The target is a Replication protein A C-terminal domain-containing protein from a Deltaproteobacteria bacterium.

Target sequence: MKPAEKPARKRVISRKTAGSTGSETVLGIIKKHKKGIDVSQLKAKTGFNDKKIRNIVHRASKQGKIKRIGRGLYVMA

Starting nanobody, numbered sequentially along the chain: DVQLVESGGGLVQPGGSLRLSCAASESIARFKLMAWYRQGPGEQRELVAVILLSGSADYADSVKGRFTISRDNAKNMVYLLMSNLRPEDTAVYYCNRLLKEPWGQGTQVTVSS

Here is the predicted structure of the unmutated complex.
């Protein structure tokens, strides 16, 4: 759910570079793992730190792009 | 299938620099995501860097600040500029579309005194 509020965003680029590219990477990996993949495996496969992986999966889940299934695994929604 | 041919590897001293190249059999302008991976002796293949079609890039923590991925859509090339190389960067480096078969042969980078 994306609110229609105006994001007066002057801080336009630095977050986008790290978050956007990293998000697409993590989503691409999740897509390849039809049976699910957890944060530890995502960390190992990307070399991204734990916080970055958790932030990415949290946002992607809230956006409905992925879902968590049993045992902390993520799959495409 | 897209064929990817890696080149530019070699033997380099710690602290040195190399630029790896990746030539694609199809226009890379079609690919949202291009990536470099590496595989050290006895290790699993690991992601090094990714770049979106927009030019936005991201890196594994171990290489951040030392490596730069770039793409040249006009020349159909992807590059990895490696600086301040360390022995742990020794690996076969692969270009890929994010874990897509088939993999190329890779290019060996050896960092040794």
């Amino acid at each position: 759910m994306k609110p229609a509020e105006k994001p007066a965003r002057k801080r336009v680029i630095s977050r986008k570079t790290a978050g956007s590219t990293g998000s697409e990477t993590v989503l691409g990996i999740i897509k390849k793992h039809k049976k699910g993949i957890d944060v530890s495996q995502l960390k190992a496969k990307t070399g991204f730190n734990d916080k970055k992986i958790r932030n990415i999966v949290h946002r992607a889940s809230k956006q409905g792009k992925i879902k968590r299934i049993g045992r902390g695994l993520y799959v495409m929604a | 299938d897209v064929q990817l041919v890696e080149s530019g590897g070699g033997l380099v001293q710690p602290g040195g620099s190399l630029r790896l190249s990746c030539a694609a059999s199809e226009s890379i302008a079609r690919f949202k995501l291009m990536a470099w991976y590496r595989q050290g002796p006895g290790e699993q293949r690991e992601l090094v860097a990714v770049i979106l079609l927009s030019g936005s890039a991201d890196y594994a923590d171990s290489v951040k600040g030392r490596f730069t991925i770039s793409r040249d859509n006009a020349k159909n090339m992807v590059y990895l500029l490696m600086s301040n190389l360390r022995p742990e960067d020794t690996a076969v480096y692969y270009c890929n579309r994010l874990l897509k078969e088939p993999w190329g042969q890779g290019t060996q980078v050896t960092v040794s005194s």

All structures and effects on binding described here are computed, not measured in experiments.

What is the expected effect of L33V on binding? It is likely to be severely impaired relative to the starting design. Binder Leu33, in CDR1, rests against target Glu24, and with valine there the complex can no longer be modelled reliably. The shorter side chain may fail to reach the target helix. The starting design remains the parent sequence, the best so far and the base for the next step.

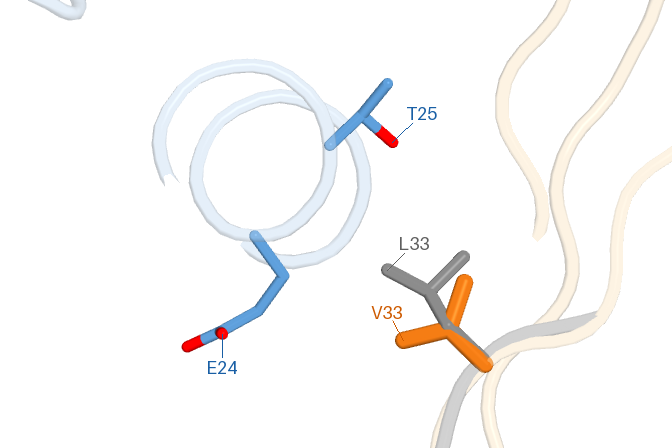
L33V is overlaid on the parent's pose near target Glu24 and Thr25, with the old side chain gray, the new one orange and target residues blue. Here and below, any dashes link polar atoms that lie close in one sampled model; the text goes by what most predictions agree on, which may be fewer bonds.

How does Y59F+K100Q rate as a change to binding? Neutral, the predictions suggest. In the binder's CDR2, position 59 only grazes target Phe48 as either tyrosine or phenylalanine. In CDR3, glutamine replaces a positive charge near target Lys32 with a hydrogen bond to it, but binder Leu98 loses contact with target Thr25. These changes may offset each other, and neither mutation is kept.

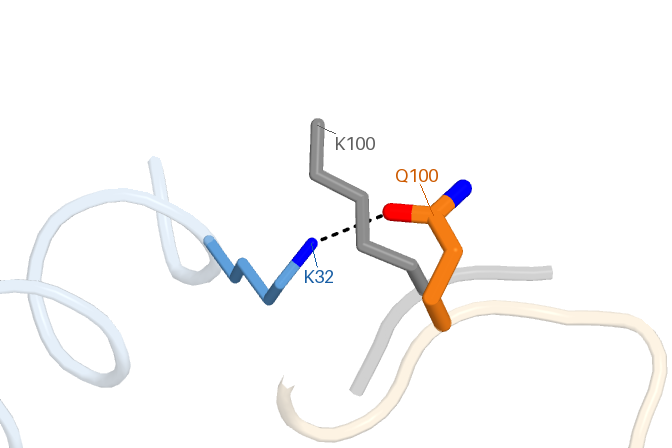
K100Q is shown beside target Lys32.

Would D58Y leave the target bound more firmly than the parent sequence does? No, far less firmly, by prediction. Binder Asp58, in CDR2, touches target Thr21 and Phe48, hydrogen bonds to the backbone of Gly22 and forms a salt bridge with Lys52. Tyrosine removes the charge and adds a bulky ring, which may be why no dependable binding arrangement emerges. Aspartate stays.

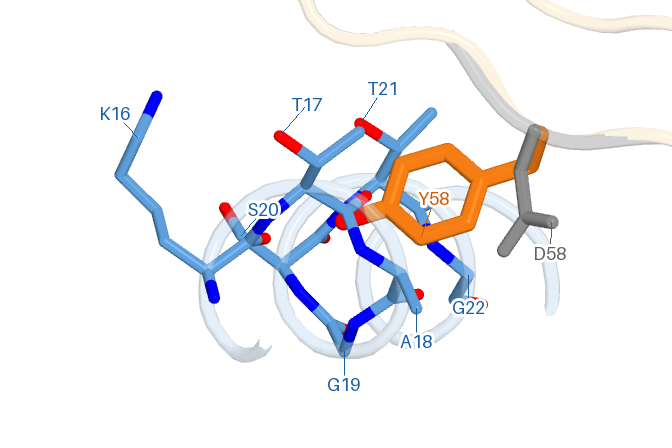
D58Y is overlaid on the parent's pose beside target residues Lys16 through Gly22.

How would binding shift if the binder took on K100R? It is predicted to stay about the same. Arginine, like lysine, puts a positive charge close to target Lys32, so any repulsion presumably persists. The parent sequence is unchanged.

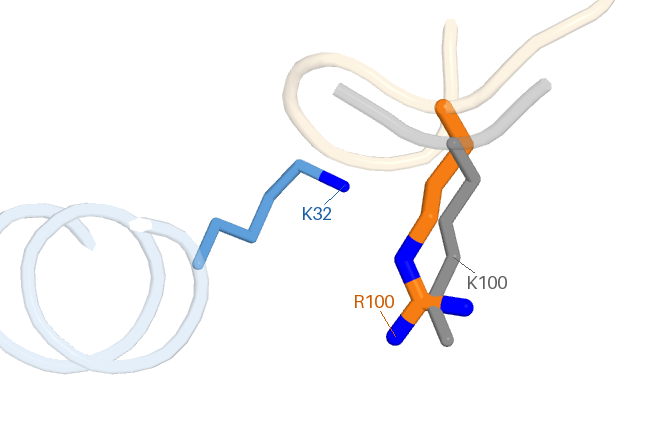
K100R is shown next to target Lys32.

Is it true that L98M would cost the binder some of its binding? True, and the predicted loss is large. Binder Leu98, in CDR3, lies against Thr25 and Gly28 of the target helix, while the methionine variant cannot be placed with confidence. Glycine leaves a shallow surface on a helix, which may suit leucine's shape better than a longer, more flexible chain. The mutation is dropped.

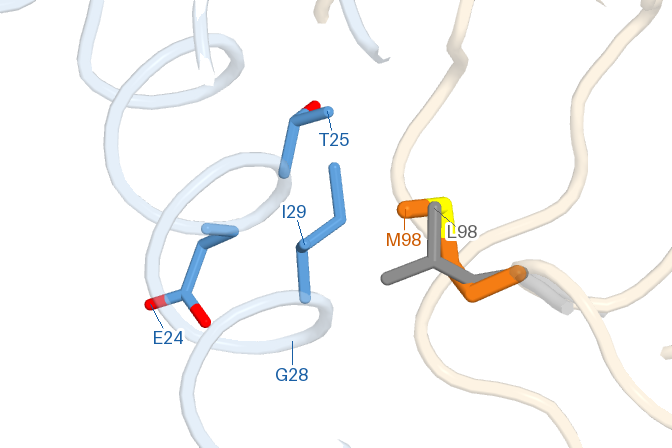
L98M is shown with target Glu24, Thr25, Gly28 and Ile29.

Does K32L+L52F make this a better binder? No, it is predicted to be a much worse one. In the parent sequence, binder Lys32 in CDR1 forms a salt bridge with target Glu24, and binder Leu52 in CDR2 sits against target Thr21 and Glu24. The variant yields no trustworthy model of the complex. The missing charge, the larger ring or both could be responsible, and both mutations are discarded.

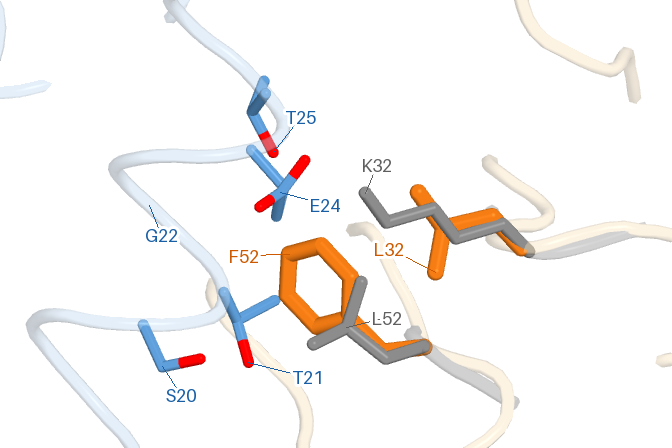
K32L+L52F is overlaid on the parent's pose near target Ser20, Thr21, Gly22, Glu24 and Thr25.

What outcome should we expect from L33F? Predicted binding improves relative to the parent sequence. Where leucine meets target Glu24, phenylalanine reaches Thr25 as well, although binder Leu98 gives up its own contact with Thr25. The broad ring seems to cover this face of the helix better. L33F joins the parent sequence.

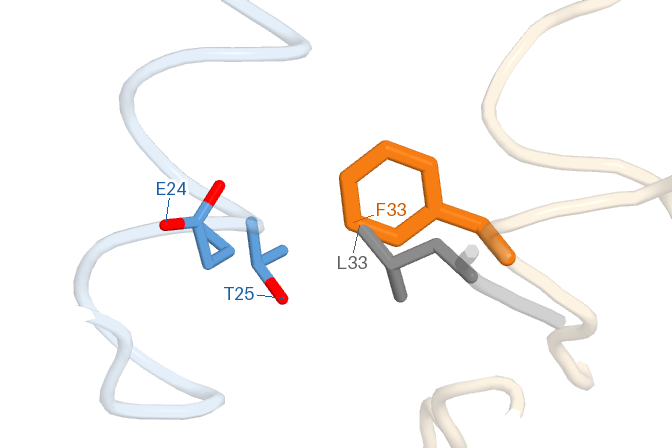
L33F is shown against target Glu24 and Thr25.

How should S56G+K100E be rated? Beneficial to binding, according to the predictions. Binder Glu100 turns the like-charge pairing with target Lys32 into a salt bridge. In CDR2, Ser56 only brushes target Thr21 in the current parent, whereas Gly56 and its neighbour Ala57 make backbone hydrogen bonds to it. Binder Phe33 also gains contact with target Gly28. Matching charges and a more pliable loop could each help, but this step cannot separate them. Both mutations are carried forward.

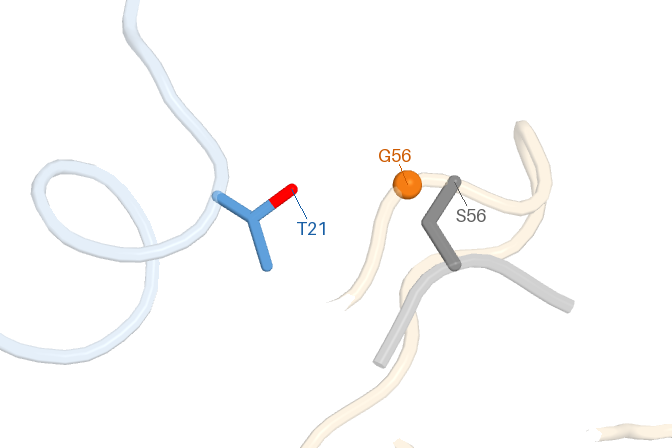
S56G is shown with target Thr21.

Is the target held more firmly after D58M? No, the predicted hold is far weaker. Binder Asp58 nestles among target Thr21, Gly22 and Phe48, and with methionine the binder's placement becomes uncertain. Methionine can replace neither the hydrogen bond to the target's Gly22 backbone nor the salt bridge with its Lys52, a plausible cause shared with tyrosine. The parent sequence stands.

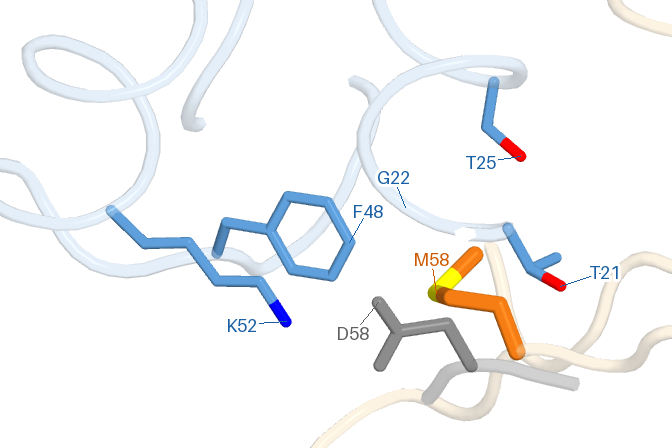
D58M is shown among target Thr21, Gly22, Thr25, Phe48 and Lys52.

Which way, if any, would L99E move binding? It is predicted to strengthen. Binder Leu99, in CDR3, leans on target Ile29 and Lys32. Glutamate preserves those contacts while adding a hydrogen bond to target His33 and a salt bridge with target Lys45. Its carbon stem apparently does leucine's job while its charged tip finds polar partners. Elsewhere, binder framework residue Leu47 gains a backbone hydrogen bond with target Lys45, and binder Ala57 loses its bond to target Thr21. L99E enters the parent sequence.

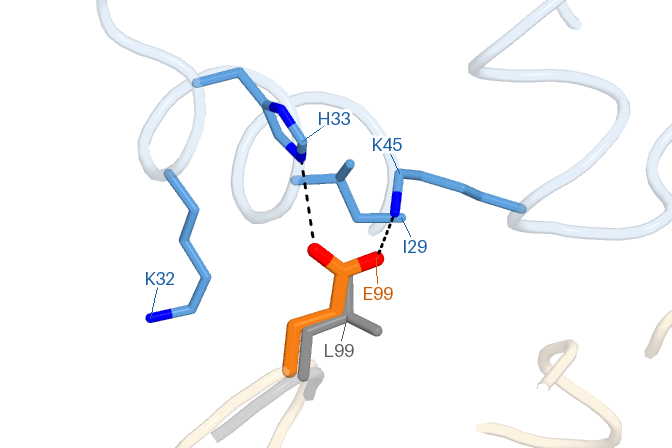
L99E is shown with target Ile29, Lys32, His33 and Lys45.

True or false: would L98I give up some binding? True, binding is expected to fall. Binder Leu98 now fits against target Gly28 and Ile29, but isoleucine only skims these and nearby Thr25 and Lys32. Binder Glu99 also loses contact with target Ile29. Moving the branch closer to the backbone seems to spoil the fit even at the same size, so leucine is retained.

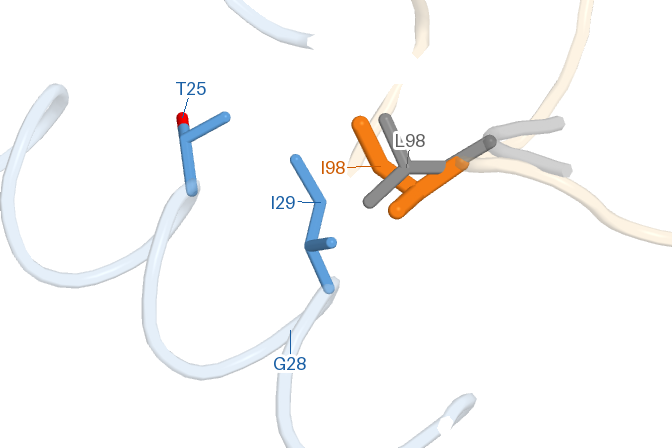
L98I is shown beside target Thr25, Gly28 and Ile29.

Is the binder any better with E100D? No, it is modelled as worse. Binder Asp100 still forms the salt bridge with target Lys32, but it no longer lies against that residue as glutamate does. Charge alone seems insufficient, with glutamate's extra carbon providing useful reach. Glu100 stays.

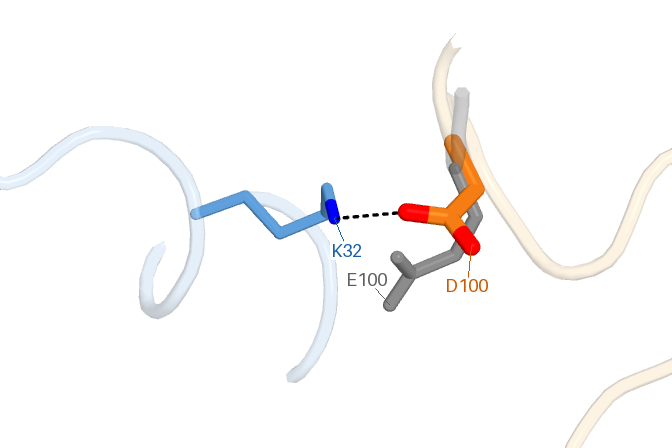
E100D is shown with target Lys32.

What is F33M expected to do to binding? It is likely impaired relative to the parent sequence. Binder Phe33 spans target Glu24, Thr25 and Gly28, while methionine keeps only Glu24, and binder Glu99 slips away from target Ile29. A flexible chain appears to be a poor substitute for the flat ring, and the mutation is set aside.

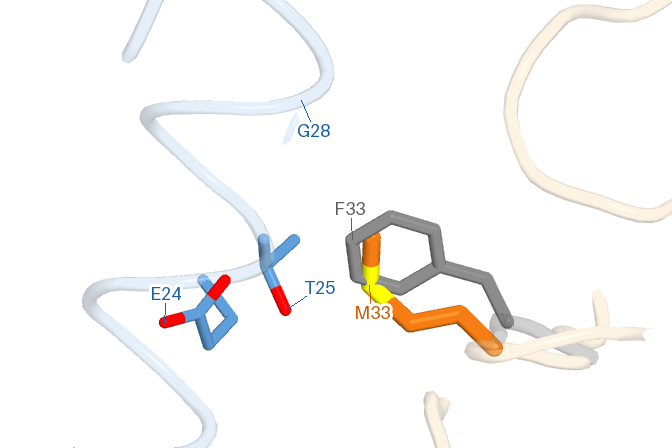
F33M is shown against target Glu24, Thr25 and Gly28.

How does F33L, a return to the starting residue, rate? Very harmful to predicted binding. Leucine likewise touches target Glu24 but not Thr25 or Gly28, and binder Glu99 again loses target Ile29. This supports the value of the ring, though the contacts do not explain why leucine fares worse than methionine. Phe33 remains.

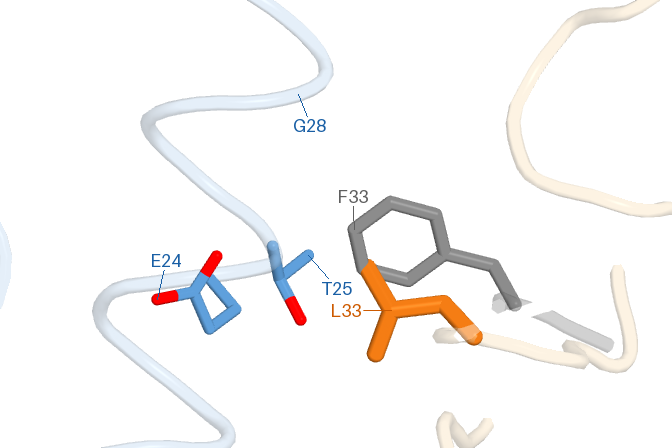
F33L is shown with target Glu24, Thr25 and Gly28.

Might L52K+L98P give a firmer grip on the target? No, the computed grip is much looser. Binder Leu52 ordinarily meets target Thr21 and Glu24, and binder Leu98 meets target Gly28 and Ile29, but the variant has no convincing bound position. Lysine brings charge to a packing site, and proline shortens the side chain and constrains the CDR3 backbone. Either might do the damage, and neither is kept.

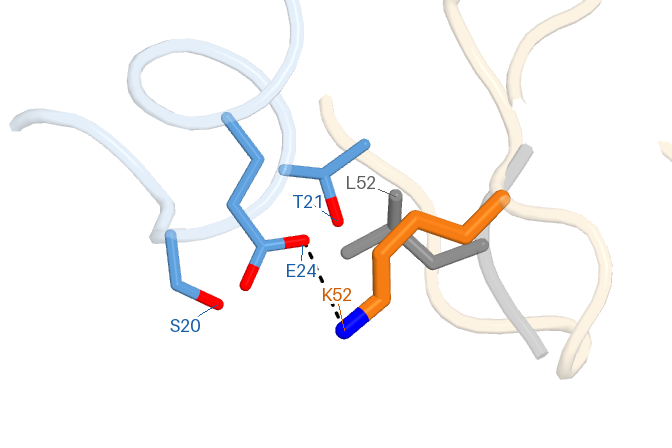
L52K is shown near target Ser20, Thr21 and Glu24.

How would binding respond to D58M now that the parent sequence carries Glu99? It is predicted to weaken greatly. Methionine settles against target Thr21, Thr25 and Phe48, but the hydrogen bond to Gly22 and the salt bridge with Lys52 are gone. Binder Phe33 and Val50 also lose target Thr25, and binder Leu47 loses its backbone bond with target Lys45. Nonpolar contact apparently cannot make up for aspartate's polar bonds, so Asp58 is retained.

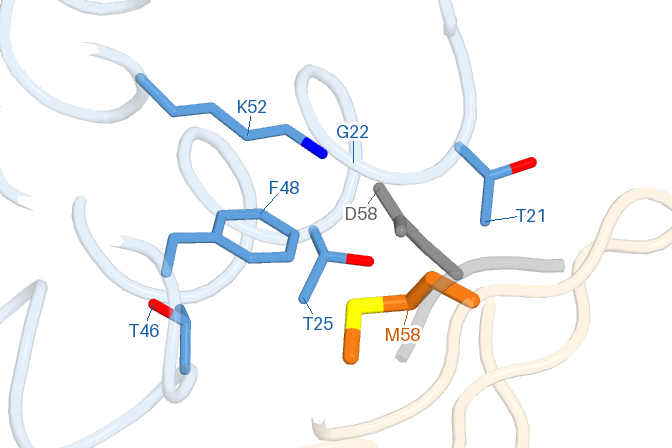
D58M is shown among target Thr21, Gly22, Thr25, Thr46, Phe48 and Lys52.

The best design overall carries L33F+S56G+L99E+K100E and is predicted to bind far better than the start, with a confidently modelled interface.

Final sequence: DVQLVESGGGLVQPGGSLRLSCAASESIARFKFMAWYRQGPGEQRELVAVILLSGGADYADSVKGRFTISRDNAKNMVYLLMSNLRPEDTAVYYCNRLEEEPWGQGTQVTVSS

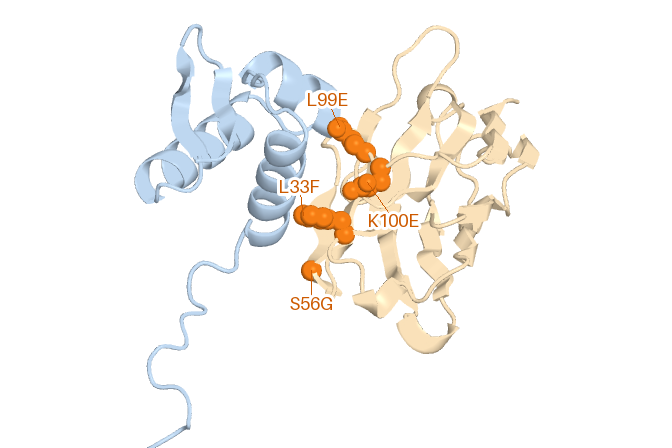
The whole final complex is shown with the target pale blue, the binder pale orange and the side chains that differ from the start as orange spheres.

Against this target, the predictions favor closely fitting nonpolar side chains along the helix from Thr21 to Ile29, with acidic groups facing the surrounding lysines. On the binder, that means phenylalanine at 33 and leucine at 98 for the helix, aspartate at 58 for target Gly22 and Lys52, glutamate at 99 for target His33 and Lys45, and glutamate at 100 for target Lys32. Binder Gly56 belongs to the favored design but is never tested alone. Binder Lys32 and Leu52, both against target Glu24, seem worth keeping, though they are changed only in paired mutations. Binder Leu47, Ala60 and Asp61 meet the target stretch from Lys45 to Asn49 and remain untested.

The predictions disfavor replacing the ring at binder position 33 with an aliphatic chain, putting a larger uncharged residue at 58, reshaping Leu98 or shortening Glu100. At these positions, even a conservative swap can cost predicted binding.